# Fitting a minibinder to a plant J domain

How do you grip a surface where charged side chains crowd around aromatic rings? Covering the rings calls for nonpolar surface, but burying a charge without a partner is costly. That is the problem posed by this target, a J domain-containing protein from a flowering plant (Mesangiospermae), whose sequence here may be just one domain of the whole.

The target: MGADYYKVLGVDRGAGDDDLKKAYRKLAMRWHPDKNSTNKKEAETKFKEISVAYEVARPSLSLCICCQD

The starting design, a 94-residue minibinder: GPPPPVSPDAREVVRFLLEAYPHVFSPEQRAAGERAARGDREALGRFLRAVVEAARGDETALNTAILLIVALEDQDLPEQRLYAEELRRRLLAQ

Here is the predicted structure of the unmutated complex.
Amino acid sequence: MGADYYKVLGVDRGAGDDDLKKAYRKLAMRWHPDKNSTNKKEAETKFKEISVAYEVARPSLSLCICCQD
Amino acid sequence: GPPPPVSPDAREVVRFLLEAYPHVFSPEQRAAGERAARGDREALGRFLRAVVEAARGDETALNTAILLIVALEDQDLPEQRLYAEELRRRLLAQ
């Protein structure tokens, strides 16, 4: 069901937490709506996609979610 | 042990936000961000609070707050731990 969040972040499935975080930061800063004034709505959509992909793909966050059950 | 230093990655994100949002922060909040960008850990906590408070009144600022929360994960800030679950829930609830 879920999207391939690693593909959204542009990294291999085996990427570690540090690589996931770096990919997120680079993409999030590039697609920040205030840096994409010519197509701000598309940038907002992309920024949200990248942010969701990171929050779900993180191994440590996924483990935290399980611990909170 | 002593708290970790403010990482280069965290400082880069803070500088980015100051540039992207020149009119969102009060002069005092901008000063905190500038000190945080230079490595001032206490100022970093104050800046994070300002960003999160702005995001509570503006859903379009939510993703910016999440960018900062992610950048600060390794800083062991009480403010980061306090706000991370709230911001995550809001993001996924959209």

Each mutant makes one swap in the best design so far and is compared with it. All structures and changes in binding are computed, not measured.

## The target's Phe47 to Glu55 stretch

What does Q94E do at the binder's C-terminus? Gln94 only grazes the target's Lys48. The swap is predicted to leave the stability of the complex about where it was, so the starting design stays. Glu94 makes a backbone hydrogen bond to Lys48, but a chain end is probably too mobile to gain much from it.

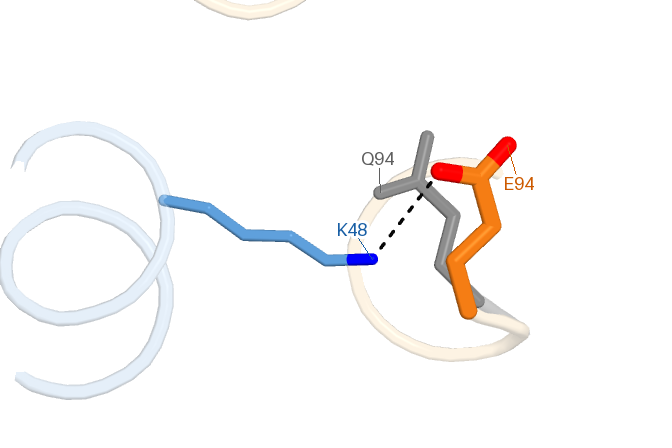
Q94E beside the target's Lys48, with the old side chain in gray, the new one in orange and target residues in blue. Throughout, dashed lines are the polar contacts of just the one model drawn; the discussion ignores those that don't recur across predictions.

What about N63L, in the binder's fourth helix? Asn63 rests against the target's Phe47. This mutant is predicted to stabilize the complex greatly and becomes the best design so far. Leu63 touches both Phe47 and Lys48. Elsewhere, the binder's Glu12 reaches Met29, Thr60 reaches Pro33 and Glu59 pairs with Lys48, while Glu73 loses its hydrogen bond to Tyr54. Leucine may suit the aromatic ring, but with so much shifting, local packing need not explain the gain.

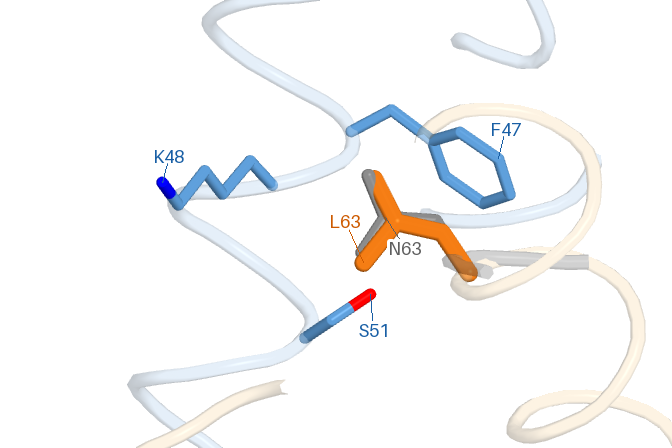
N63L with the target's Phe47, Lys48 and Ser51.

How does I66Y fare, one turn along? Ile66 barely reaches the target's Tyr24 and Glu55. Tyrosine is predicted to stabilize the complex, and it is carried forward. Its ring lies against Tyr24, Ser51, Tyr54 and Glu55, and it hydrogen bonds to Glu55. The binder's Leu92 also meets Glu55, though Val13 slips off Arg25. A long aromatic side chain with a polar tip seems well matched to this partly aromatic, partly charged patch.

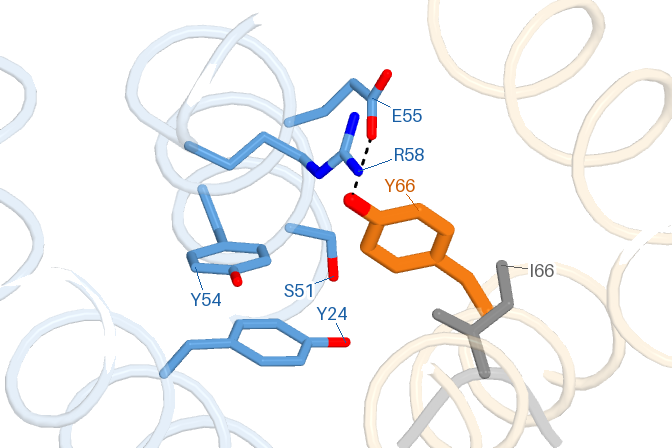
I66Y among the target's Tyr24, Ser51, Tyr54, Glu55 and Arg58.

## The His32 patch, Phe47 and Arg25

What happens with A20V, in the binder's first helix? Ala20 makes only glancing contact with the target's Asp34. The prediction is a more stable complex, so valine joins the best design so far. Val20 nestles against His32, Asp34 and Lys35, and the binder's Thr64 now packs against His32 while Tyr21 moves off it. The branched side chain probably fills space that alanine leaves open.

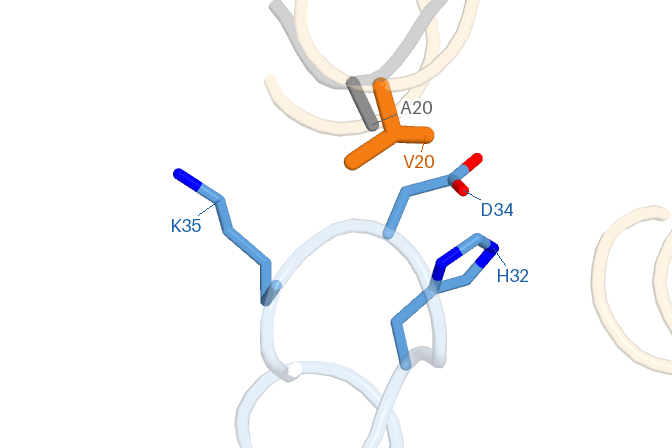
A20V next to the target's His32, Asp34 and Lys35.

What does L63N, a return to the original residue, do in this setting? Leu63 sits against the target's Phe47 and Lys48. The complex is predicted to be about as stable as before, and leucine stays. Asn63 touches Phe47 and Ser51, and the binder's Val13 picks up Met29. The contacts do not explain why undoing a large gain costs so little. Perhaps Tyr66 and Val20 now hold the binder in place, making the choice at 63 less important.

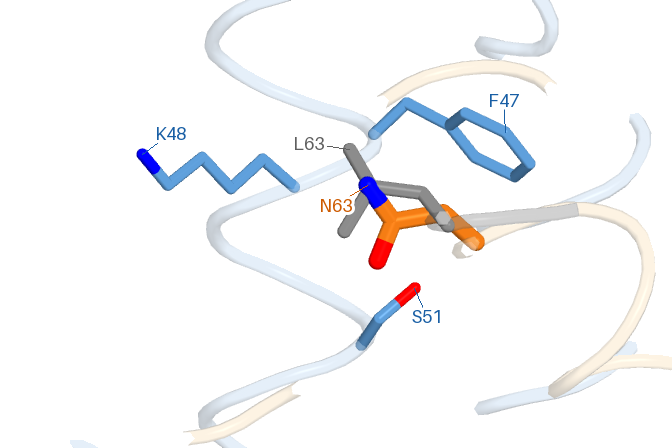
L63N with the target's Phe47, Lys48 and Ser51.

How does the complex respond to the charge reversal D9K? The binder's Asp9 lies against the target's Arg25 and forms a salt bridge with it. No real change in stability is predicted, and Asp9 is kept. Lys9 still touches Arg25, despite bringing a positive charge close to another. Water may screen this pair enough that neither attraction nor repulsion counts for much.

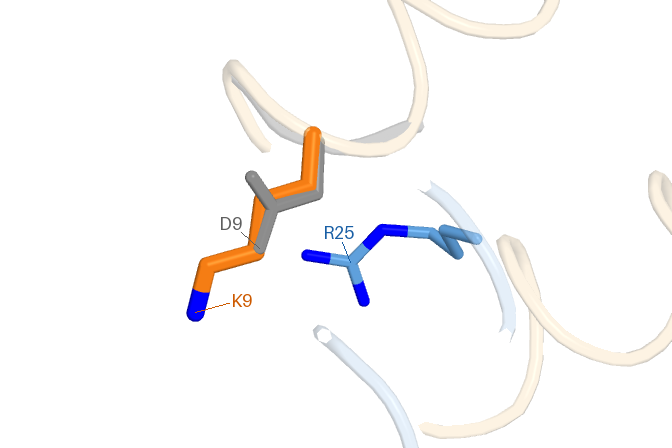
D9K beside the target's Arg25.

And V20R? The binder's Val20 contacts the target's His32, Asp34 and Lys35. Arginine is predicted to destabilize the complex and is dropped. Arg20 keeps contact with Asp34 but loses His32 and puts its charge near Lys35. The binder's Tyr21 returns to His32, while Thr64 loses its packing there and the salt bridge from Glu19 to Lys35 breaks. Losing valine's compact fit is a likely cause, and repulsion may add to it.

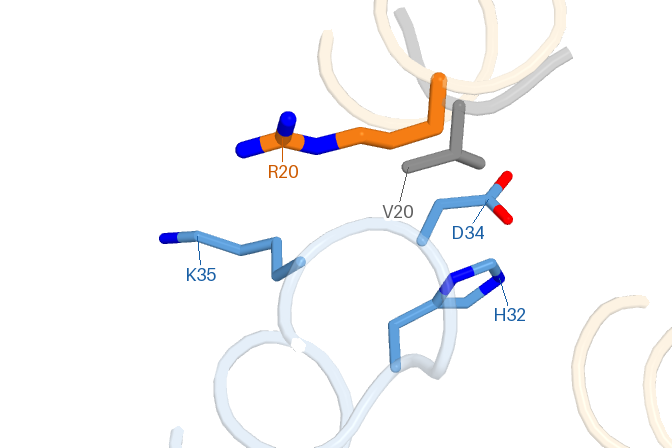
V20R next to the target's His32, Asp34 and Lys35.

What comes of D9E, which lengthens the side chain and keeps its charge? Asp9, as before, is paired with the target's Arg25. Predicted stability is essentially unchanged, so the swap is not adopted. Glu9 touches Arg25 without forming the salt bridge. Together with the lysine mutant, this suggests that the bridge contributes little.

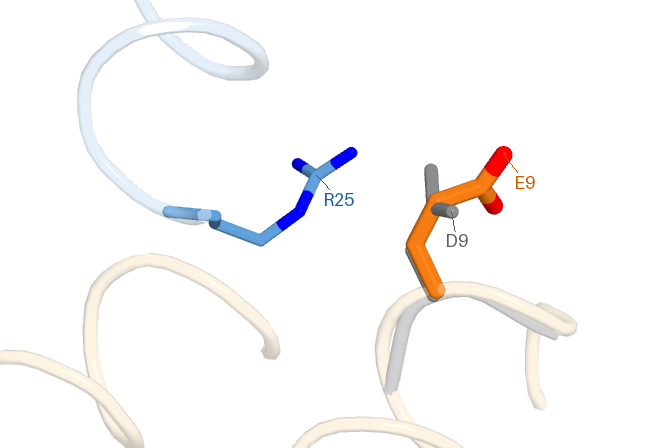
D9E beside the target's Arg25.

What does A71R do in the fourth helix? The binder's Ala71 just brushes the target's Arg25. This swap is predicted to destabilize the complex severely, and alanine stays. The model cannot place the mutant on the target with confidence, so there are no new contacts to read. A bulky positive side chain might crowd or repel Arg25, or disturb the binder's own fold, but these are guesses.

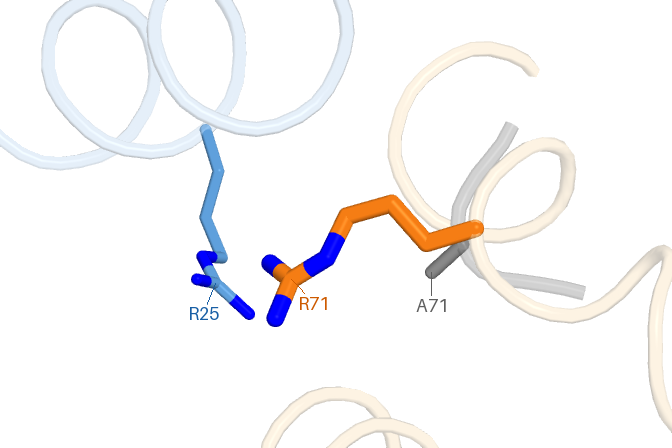
A71R and the target's Arg25.

## Around Glu55 and Arg58

How does R88M play out in the binder's fifth helix? Arg88 leans on the target's Glu55 and Arg58, forming a salt bridge with the former while sitting near the positive charge of the latter. A less stable complex is predicted, and Arg88 remains. Met88 hardly reaches Glu55, and the binder's Leu91 comes away from Ser51, Val52 and Glu55, although Glu73 gains a salt bridge to Arg58. The pairing with Glu55 probably helps hold this helix against the target.

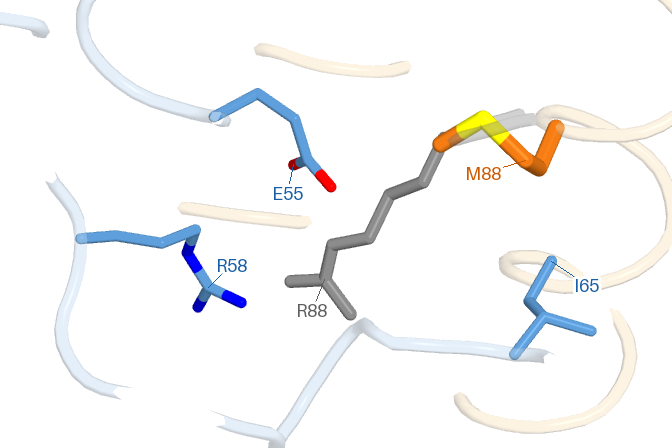
R88M with the target's Glu55, Arg58 and Ile65.

What about V70M? The binder's Val70 is tucked against the target's Lys21, Tyr24 and Tyr54. Methionine is predicted to destabilize the complex, so it is not kept. Met70 holds on to Tyr54 and reaches Arg58, but gives up Lys21 and Tyr24. Again Glu73 pairs with Arg58, and again that does not make up the difference. The longer chain seems to point away from a niche that valine fills.

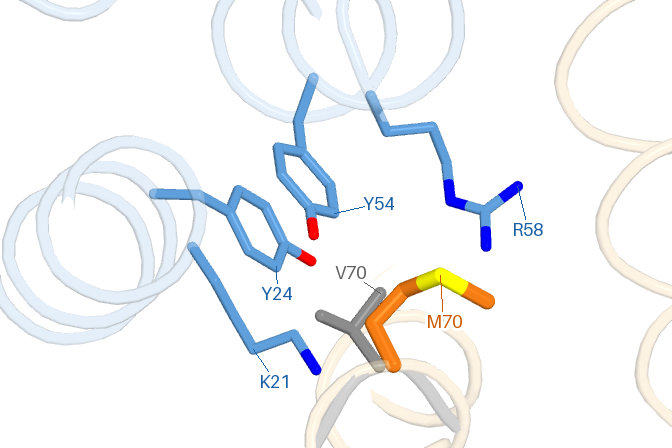
V70M among the target's Lys21, Tyr24, Tyr54 and Arg58.

## Across the face, from Phe47 to Asp34

What happens when L63G removes a side chain altogether? Leu63 contacts the target's Phe47 and Lys48. The swap is predicted to destabilize the complex, and leucine is retained. Gly63 only skims Tyr24, Phe47 and Ser51. The binder's Glu59 loses its salt bridge to Lys48, and Thr60 and Thr64 lose their packing against Pro33 and His32. Since asparagine is tolerated in this design, the position seems to need some side chain against Phe47, though not necessarily a nonpolar one. Glycine may also loosen the helix.

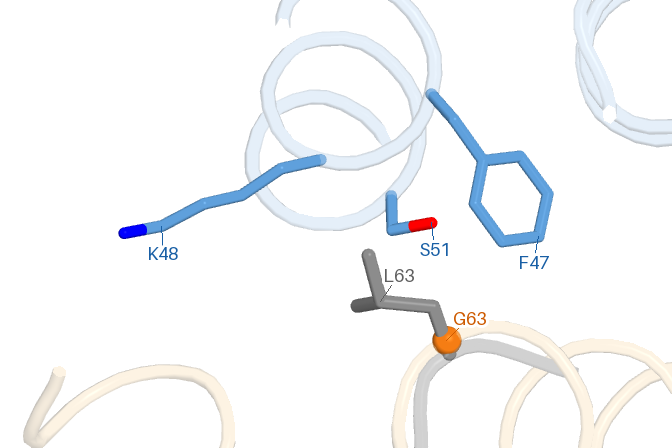
L63G with the target's Phe47, Lys48 and Ser51.

How does an aromatic ring fare in L67F? The binder's Leu67 lies against the target's Tyr24, Arg25 and Ala28, with a backbone hydrogen bond to Tyr24. Stability is predicted to hold about level, which leaves Leu67 in place. Phe67 touches the same residues and adds Met29, but the hydrogen bond is gone and the binder's Thr64 no longer packs against His32. The gains and losses may simply cancel.

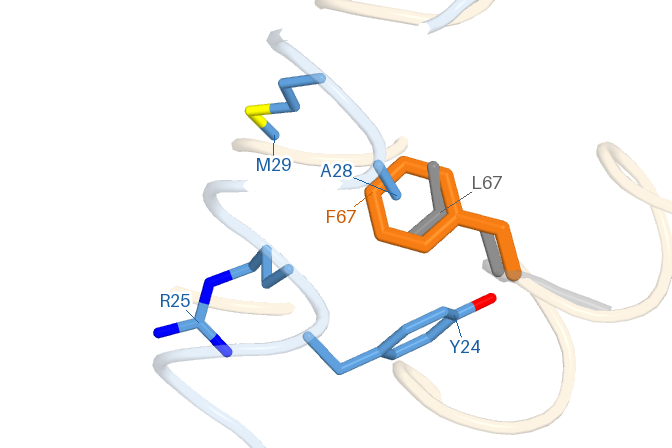
L67F against the target's Tyr24, Arg25, Ala28 and Met29.

What does trading one ring for another do in F16H? The binder's Phe16 spans the target's Met29, His32 and Lys35. Histidine is predicted to make the complex less stable and is set aside. His16 keeps Met29 and Lys35 and hydrogen bonds to the backbone of Met29, but loses His32, as does Thr64's packing. New links from the binder's Tyr21 to His32 and Thr60 to Glu44 do not compensate. This patch apparently prefers the larger, nonpolar ring.

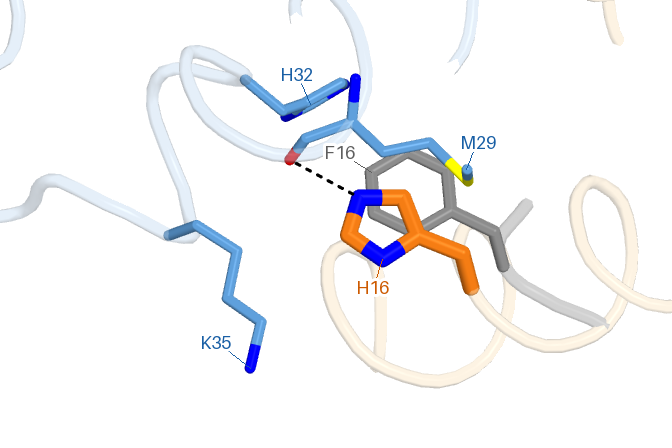
F16H with the target's Met29, His32 and Lys35.

And Y21R, in the loop after the binder's first helix? Tyr21 now makes only faint contact with the target's Asp34. The mutant is predicted neither to stabilize nor to destabilize the complex appreciably, so tyrosine stays. Arg21 forms a salt bridge with Asp34 and rests on His32, while the binder's Thr64 loses its packing there. An ion pair from a loop may earn too little to outweigh that trade.

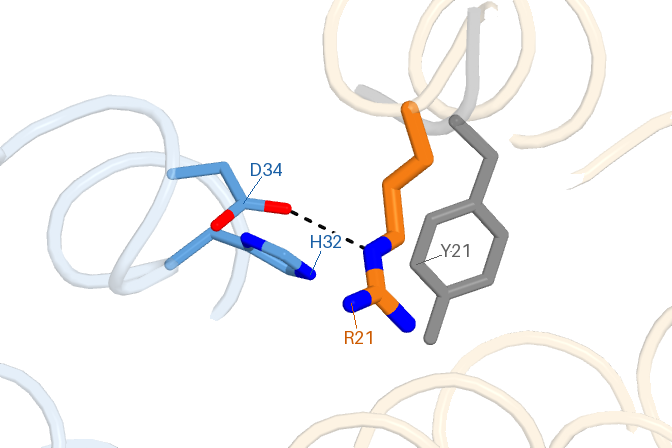
Y21R near the target's His32 and Asp34.

How does a small polar residue do in V20S? The binder's Val20 sits against the target's His32, Asp34 and Lys35. Serine is predicted to destabilize the complex, and valine remains. Ser20 touches only Asp34. As with arginine, Tyr21 moves onto His32, Thr64 loses its packing there and Glu19 parts from Lys35. Alanine, serine and arginine all miss His32, which suggests that valine's nonpolar fit matters more than charge.

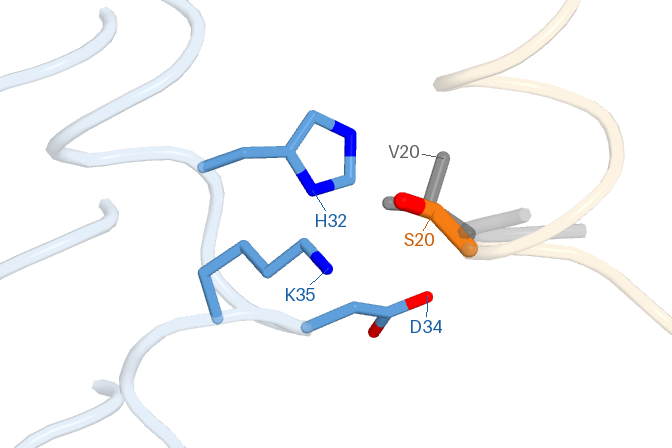
V20S next to the target's His32, Asp34 and Lys35.

What does L63M bring? Leu63 lies against the target's Phe47 and Lys48. Little change in stability is predicted, and the best design so far stands. Met63 keeps both contacts and adds Ser51. This fits a position that accepts several side chains as long as they reach Phe47.

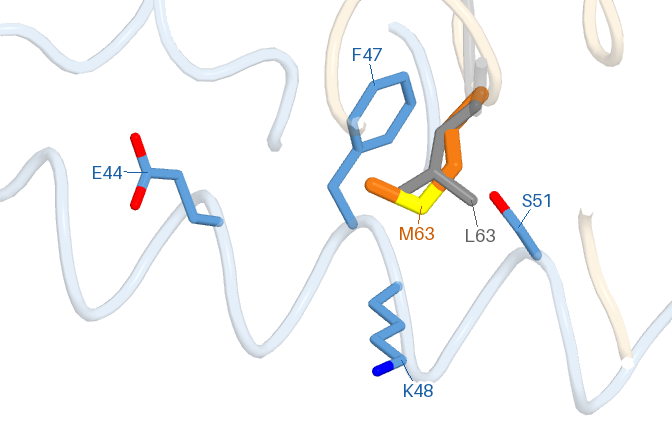
L63M with the target's Glu44, Phe47, Lys48 and Ser51.

## What this target wants from a binder

The best design overall carries N63L, I66Y and A20V. It is predicted to form a far more stable complex than the starting design, with a confidently modelled interface.

Its sequence: GPPPPVSPDAREVVRFLLEVYPHVFSPEQRAAGERAARGDREALGRFLRAVVEAARGDETALLTAYLLIVALEDQDLPEQRLYAEELRRRLLAQ

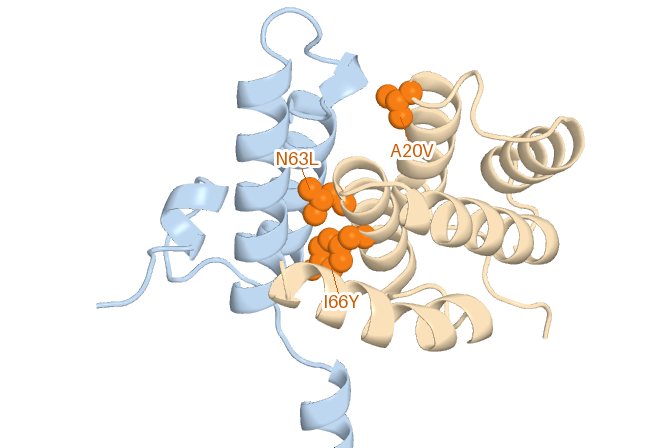
The whole final complex, with the target in pale blue, the binder in pale orange and the side chains that differ from the start as orange spheres.

The predictions favor close packing over the target's rings and the nonpolar stems of its charged residues. On the binder's first helix, that means a large nonpolar ring at 16 and a compact, branched side chain at 20, together covering His32 and Lys35. On the fourth helix, they favor tyrosine at 66 to reach Tyr24, Tyr54 and Glu55, and valine at 70 against Tyr24 and Tyr54. Leucine or phenylalanine serves at 67. Position 63 needs a side chain on Phe47, and with Tyr66 and Val20 present, leucine, methionine and asparagine do about equally well.

Among the charged positions tested, the predictions favor keeping Arg88 opposite Glu55, while the swaps at 9, 21 and 94 make little difference. They argue against glycine at 63, histidine at 16, serine or arginine at 20, methionine at 70 or 88 and, most strongly, arginine in place of the small Ala71.